# Side-chain swaps in an antibody Fv against a phage tail assembly protein

The target was a phage tail assembly protein from Salinisphaera, and the sequence used may be only one domain of it. The binder was an antibody Fv of 234 residues, whose starting design could not be placed on the target with any confidence. All structures and binding effects described here were computed, and none was measured.

Target: MEQVNDVTVRFERDEEIDREQLKVALPATIVVGLISPKEFGGERRTELTFEEATGEHIEKINKAGNERAQHEVAMRVIGECCGLGPNEVKALGGRDIARLSDVLGYFLGSESAPTDSAGR

Starting design: VH: QVQLVQSGAEVKKPGASVKLSCKASGYAITFQDIHWVRQAPGQSLEWLGWISLNNDNTQYSQKFQDRVTITRDTSARTSYMELSSLRSGDTAVYFCARFGGPVAGHGFDYWGKGTLVTVSS VL: DIQMTQSPDSLAVSLGERATINCKSSQSILSEEFGENFAAWYQQKPGQPPKVLIYWASLRASGVPDRFSASGSGTDFTLTISSLQAADVAVYYCHQFYDDVRTFGQGTKVEIK

Predicted complex (target, then binder):
């Protein structure tokens, strides 16, 4: 039986996103401690919870017409997965955005049985 | 884990064409773009073009757009770069590279080892 | 196409001293929507493919020593090696990924003085 877990993995504010750990643990939820905490609506956020990207999110990214457009759509998807609006995503520090982008990459590139590089 | 395996060295005469391959393995590369970059001996990096593995969109350097064609074979997890009308100035190492992260832009984080193409009469 | 112009073309620096490389883009590569600069820096040693050092103008790639740092915004970017080591002898390239048509700087060769 293939092991499927609802495991949550946490990365502290100064940890890099460990793709090898994610590839092994296959978490559905990832908590990311922020290098640069932010206040949203008067609440100080020191971490974000990244929920699994959906097939609809993947489709939106796939339909983007160029790499810059894909980046912009990906930023919106990050917001949706973390419960943030566009202005809140824009307020995040650049290193935290990069770390959240790595988390998105894990969800979009989850390990699977032998696959084509066909972009499916 | 990510590997880009390139085809072997080629020797060509002026006027010929060359078709190089770059096979990707590791993570599923659904959202990865394969770029082709060359470097003549002792010279700078020169970007040739790319192909989206998501939708087959291509972009080419203006310098090469009349001579370069980049394609993919999804079943083989392979990108191909063909350069036609070769001349001695096309002697170079030709790299393929993955643009890092599915959409995050961590730069070219994985490179093939390169394929030497020598064009001599 | 967006041109990336590096200076100097070559640089000789004593061991342990600071090396500074500049790169200027022909147009802004700052994303107005997200406030990110679409610049990267690469190190290349003879016979090897390039290795990414810096992405998004200032973020060190995994495994890159902290003596490498970078800064800049808009059109002006800088790579700094705070204390040059023998292993840092290489050619360094800046790179923009703002436009789909990618371009590299012409390279800066860093040598031991």

Binder residues carry H: for the heavy chain or L: for the light chain, and are numbered sequentially along each chain rather than by an antibody scheme. Residues without a prefix belong to the target. Each variant was built from and compared with the reference, meaning the best design so far.

## 1. H:N54T/H:A104E/L:L59W

The first variant put threonine in CDR-H2, an acid in CDR-H3 and a bulky tryptophan in CDR-L2. Without a reliable starting pose, the old residues had no assignable contacts.

The predicted effect on binding was unfavorable. The variant's placement was also uncertain, so contacts could not explain the result. The starting design remained the reference.

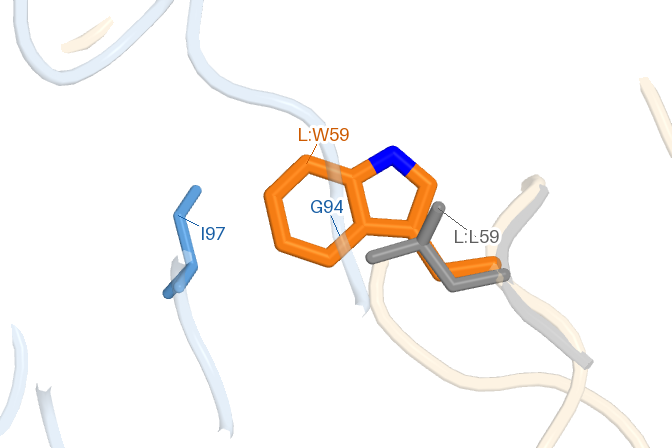
L:L59W with target G94 and I97, the old binder laid onto the new pose; the old side chain is gray, the new one orange and the target's residues blue. Dashes in these pictures mark polar contacts in a single prediction; some don't hold up in repeat predictions, and the text doesn't count them.

## 2. H:Y27L/L:D100Q

These swaps traded a CDR-H1 tyrosine for leucine and a CDR-L3 acid for neutral glutamine. Neither old residue had an established partner.

The variant was modelled as the weaker binder and was set aside. Again, no trustworthy pose emerged to suggest why.

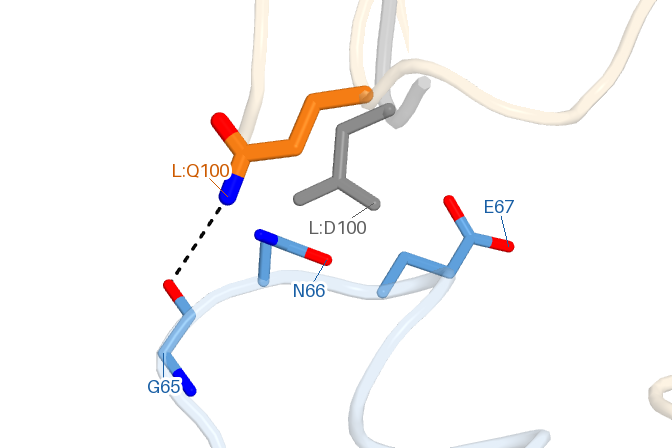
L:D100Q with target G65, N66 and E67, the old binder laid onto the new pose.

## 3. H:R98D/L:R102Y

Arginines in CDR-H3 and CDR-L3, their contacts unknown, became aspartate and tyrosine, making the binder more negative.

The pair compromised predicted affinity and was not kept. With the docking still unsettled, the loss could not be traced to either swap.

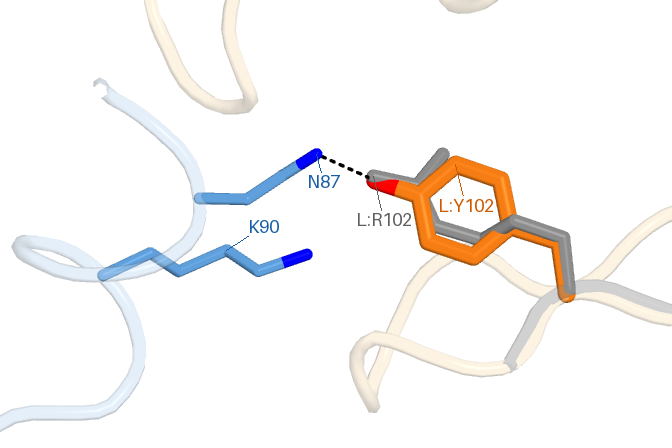
L:R102Y with target N87 and K90, the old binder laid onto the new pose.

## 4. H:L53R

A CDR-H2 leucine with no assignable contacts became a long, positively charged arginine.

The computed effect was favorable, and the variant became the reference. It could now be placed on the target, although H:R53 only grazed Q70. The swap stood alone and so earned the credit, but such a faint contact did not explain the gain.

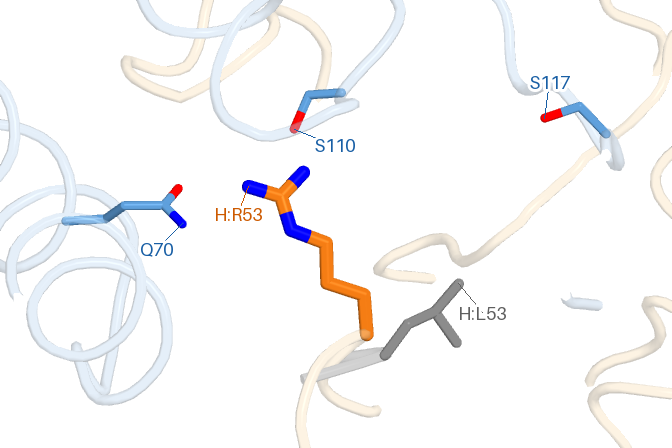
H:L53R with target Q70, S110 and S117.

## 5. H:P102I/L:E36T

H:P102 in CDR-H3 lay against the target's D102 and G105, while L:E36 in CDR-L1 rested on H71. They became isoleucine and threonine.

This variant was predicted to be the stronger binder, and both swaps were carried forward. In a shifted pose, H:I102 packed against S110 and made a backbone hydrogen bond to Q70. L:T36 stayed against H71 and added a hydrogen bond to it, while H:N54 lost touch with N62.

Replacing proline frees a backbone NH and loosens a loop, and threonine offers a hydroxyl on a short side chain. Either could have helped.

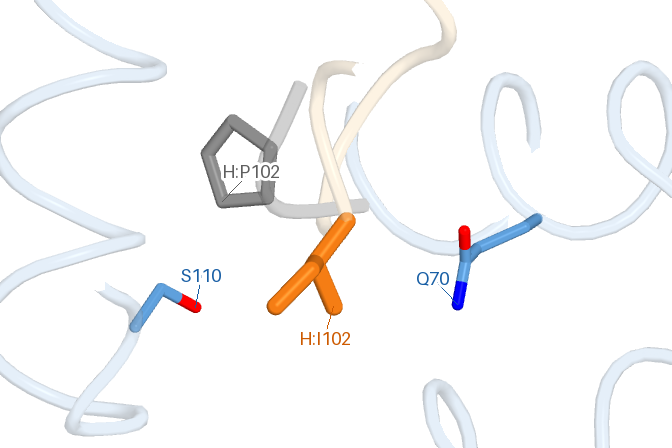
H:P102I with target Q70 and S110, the old binder laid onto the new pose.

## 6. H:Y27Q/L:F34D/L:L59H

In the reference, H:Y27 hydrogen-bonded to E111 and L:L59 lay against G94. L:F34 in CDR-L1 covered a helical patch formed by E72, M75, R76, P86 and V89. All three became more polar.

The swaps lowered predicted affinity and were discarded. H:Q27 had no lasting contact, and L:H59 rested on R95. L:D34 hydrogen-bonded to H71 but retained only M75 from the old patch. The pose moved, bringing H:W50 against N66.

A small acid is a poor cover for methionine, proline and valine, so lost packing was a plausible cause. The missing bond to E111 may also have mattered.

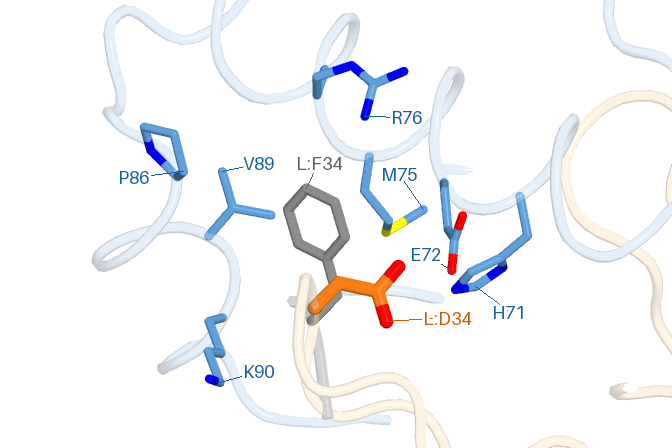
L:F34D with target H71, E72, M75, R76, P86, V89 and K90.

## 7. L:Y98H

L:Y98 in CDR-L3 packed against R68 and also held it through a backbone hydrogen bond. Histidine offered a smaller, more polar ring.

The predicted effect was strongly unfavorable, and tyrosine stayed. The backbone bond survived, but the packing did not. As the binder shifted, L:S31 lost its hydrogen bond to E72, while H:W50 met N66 and H:V103 met M75.

Tyrosine's broad, electron-rich face suits an arginine, and this isolated swap suggested that the pairing helped anchor the light chain.

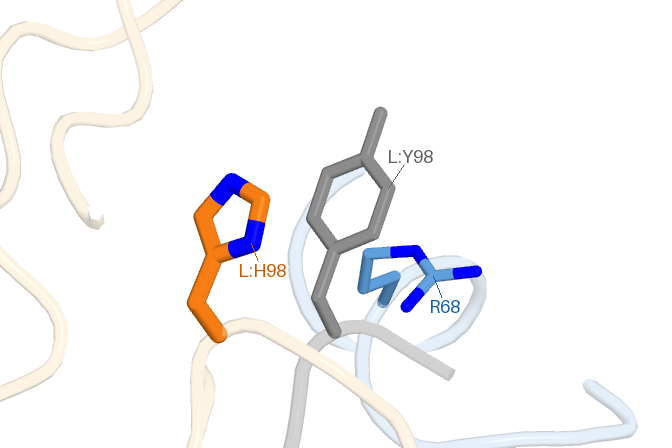
L:Y98H with target R68.

## 8. H:I29V/L:E33D/L:F34N

H:I29 in CDR-H1 made no persistent contact. L:E33 formed a salt bridge with R76 while lying near the like-charged E72, and L:F34 covered the patch around M75. Each was replaced by something smaller.

The variant came out as the weaker binder in the prediction and was dropped. H:V29 remained out of contact. L:D33 lost the salt bridge yet stayed near E72, and L:N34 packed only on M75. The pose changed, and the bond from L:S31 to E72 disappeared.

The shorter acid apparently kept the repulsion without the attraction. Both small polar replacements for L:F34 had shed most of its packing, though neither was tested alone.

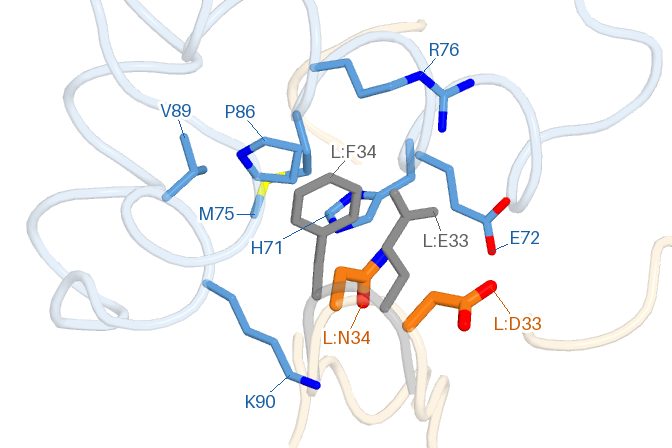
L:F34N and L:E33D with target H71, E72, M75, R76, P86, V89 and K90.

## 9. H:F99N/H:G105H

Both swaps lay in CDR-H3, where H:F99 packed against E67 and H:G105 only brushed it.

Together they boosted predicted affinity, giving a new reference. H:N99 had no stable contact, but H:H105 packed against E67 and hydrogen-bonded to that residue's backbone and to Q70. The pose adjusted, and H:V103 reached I61.

Histidine seemed to take over the phenylalanine's packing while adding polar groups suited to this stretch of helix. The two contributions could not be separated.

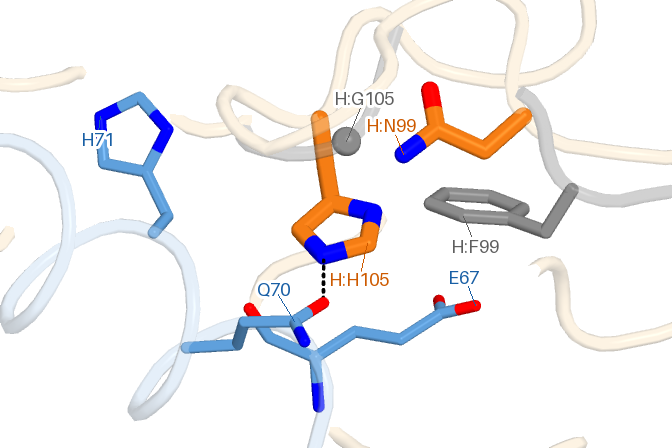
H:G105H and H:F99N with target E67, Q70 and H71.

## 10. H:F31Y/H:V103A/L:R102Y

H:F31 in CDR-H1 had no steady partner. H:V103 nestled among the nonpolar I61, A74, L104 and L108, and L:R102 formed a salt bridge with E67.

The modelled effect was unfavorable, so the reference stood. H:Y31 found no partner either, and H:A103 retained only L104. L:Y102 packed on E67 and hydrogen-bonded to it, but could not pair with its charge. The binder moved, separating L:L59 from R95 and L:D100 from N66.

An underfilled hydrophobic site and a lost salt bridge were both likely costs.

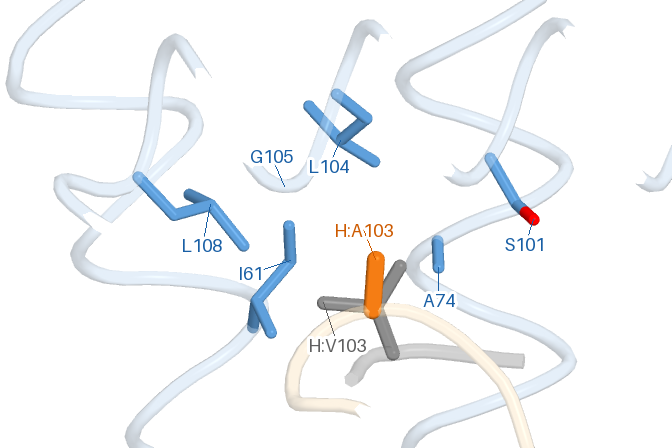
H:V103A with target I61, A74, S101, L104, G105 and L108.

## 11. L:F38E

L:F38 in CDR-L1 packed against R68 and H71. Glutamate replaced its ring with a negative charge.

The variant was predicted to be a far weaker binder and was rejected. It no longer had a dependable pose. An acid might look like a good partner for arginine and histidine, but the result suggested that their flat side chains needed a ring to lie against.

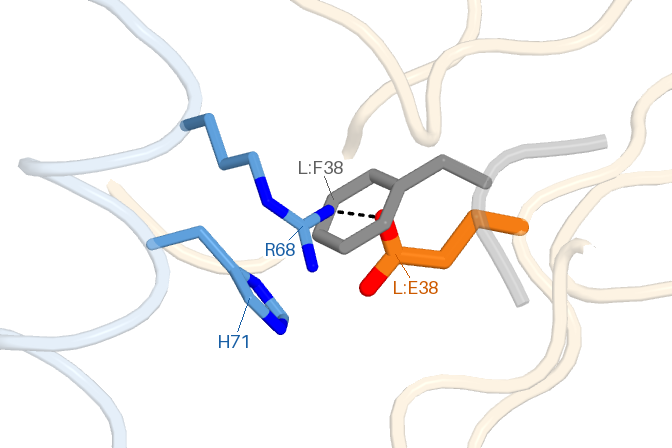
L:F38E with target R68 and H71.

## 12. H:A104Y

H:A104 in CDR-H3 made only light contact with H71, M75 and S101. Tyrosine added considerable bulk.

The swap reduced predicted affinity and was not retained. H:Y104 packed against H71, but the pose shifted and L:L59 came away from R95. There was perhaps too little room here for a large side chain without displacing the binder.

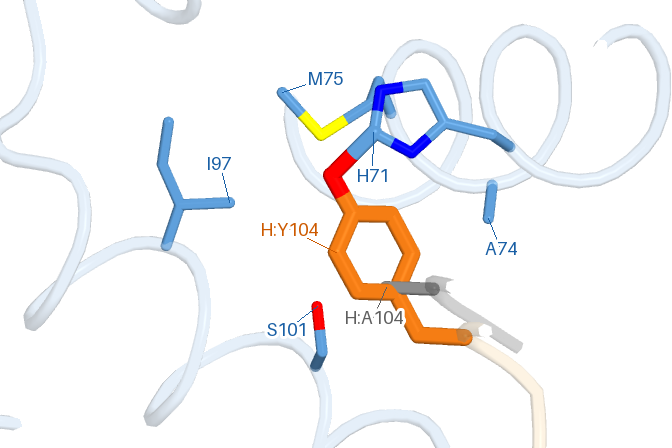
H:A104Y with target H71, A74, M75, I97 and S101.

## 13. H:F31W/H:D33S/L:E32D

In CDR-H1, H:F31 lacked a regular contact and H:D33 sat close to the like-charged E67. In CDR-L1, L:E32 made a backbone hydrogen bond to K90.

The predicted effect was favorable, and all three swaps entered the reference. H:W31 just reached D116, H:S33 lightly touched E67, and L:D32 preserved the bond to K90. H:V103 lost its contact with I61.

Removing an acid from beside E67 was the most natural explanation, although no variant isolated that swap.

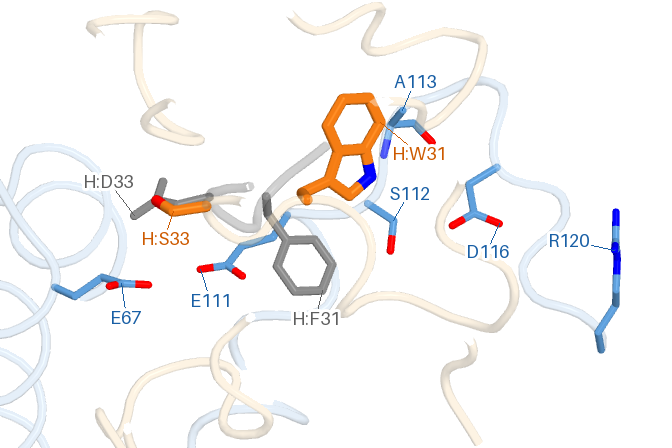
H:F31W and H:D33S with target E67, E111, S112, A113, D116 and R120.

## 14. L:T36I/L:F38Y

L:T36 hydrogen-bonded to H71, and L:F38 packed against R68 and H71. The swaps removed a hydroxyl from the first position and added one to the second.

The variant was computed to be the weaker binder, leaving the reference unchanged. L:I36 packed on M75 and gave up the bond to H71. L:Y38 kept its packing and gained hydrogen bonds to H71 and E72. Elsewhere, H:I102 left G105, H:H105 lost a backbone hydrogen bond to H71, and L:F34 left P86.

The new bonds apparently did not repay the losses around them, but neither swap could be blamed alone.

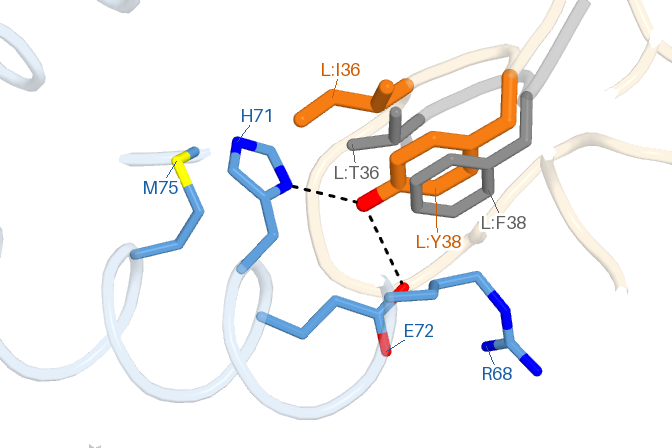
L:F38Y and L:T36I with target R68, H71, E72 and M75.

## The resulting design

The best design was variant 13, carrying H:F31W/H:D33S/H:L53R/H:F99N/H:P102I/H:G105H/L:E32D/L:E36T. It was predicted to bind far better than the start, and its interface was modelled with confidence.

Final design: VH: QVQLVQSGAEVKKPGASVKLSCKASGYAITWQSIHWVRQAPGQSLEWLGWISRNNDNTQYSQKFQDRVTITRDTSARTSYMELSSLRSGDTAVYFCARNGGIVAHHGFDYWGKGTLVTVSS VL: DIQMTQSPDSLAVSLGERATINCKSSQSILSDEFGTNFAAWYQQKPGQPPKVLIYWASLRASGVPDRFSASGSGTDFTLTISSLQAADVAVYYCHQFYDDVRTFGQGTKVEIK

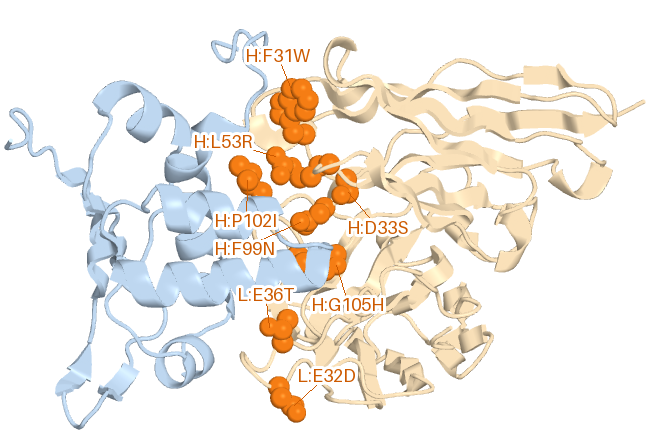
The whole final complex, with the target pale blue, the binder pale orange and the side chains that differ from the start as orange spheres.

## What this target wants from a binder

The predictions favored aromatic side chains along the helix running from E67 to R76: tyrosine at L:98 against R68, phenylalanine at L:38 against R68 and H71, and phenylalanine at L:34 over M75, P86 and V89. The single swaps at L:98 and L:38 gave the clearest evidence.

Nonpolar packing extended the modelled interface. H:V103 lay against A74, S101, L104 and L108, and H:I102 against R19 and G105. L:W56 covered H71, I97 and A98, with L:L59 on G94 and R95.

Around E67, the predictions favored a positive charge at L:102, histidines at H:35 and H:105, and a neutral residue at H:33. Small hydroxyl side chains at L:31 and L:36 bonded to E72 and H71, while glutamate at L:33 was long enough to reach R76.

The predictions argued against trading the light-chain aromatics for smaller polar residues and against a bulky ring at H:104. More tentatively, since these swaps came with others, they disfavored shrinking H:V103, giving up either salt bridge, or adding hydrogen bonds at the expense of existing packing.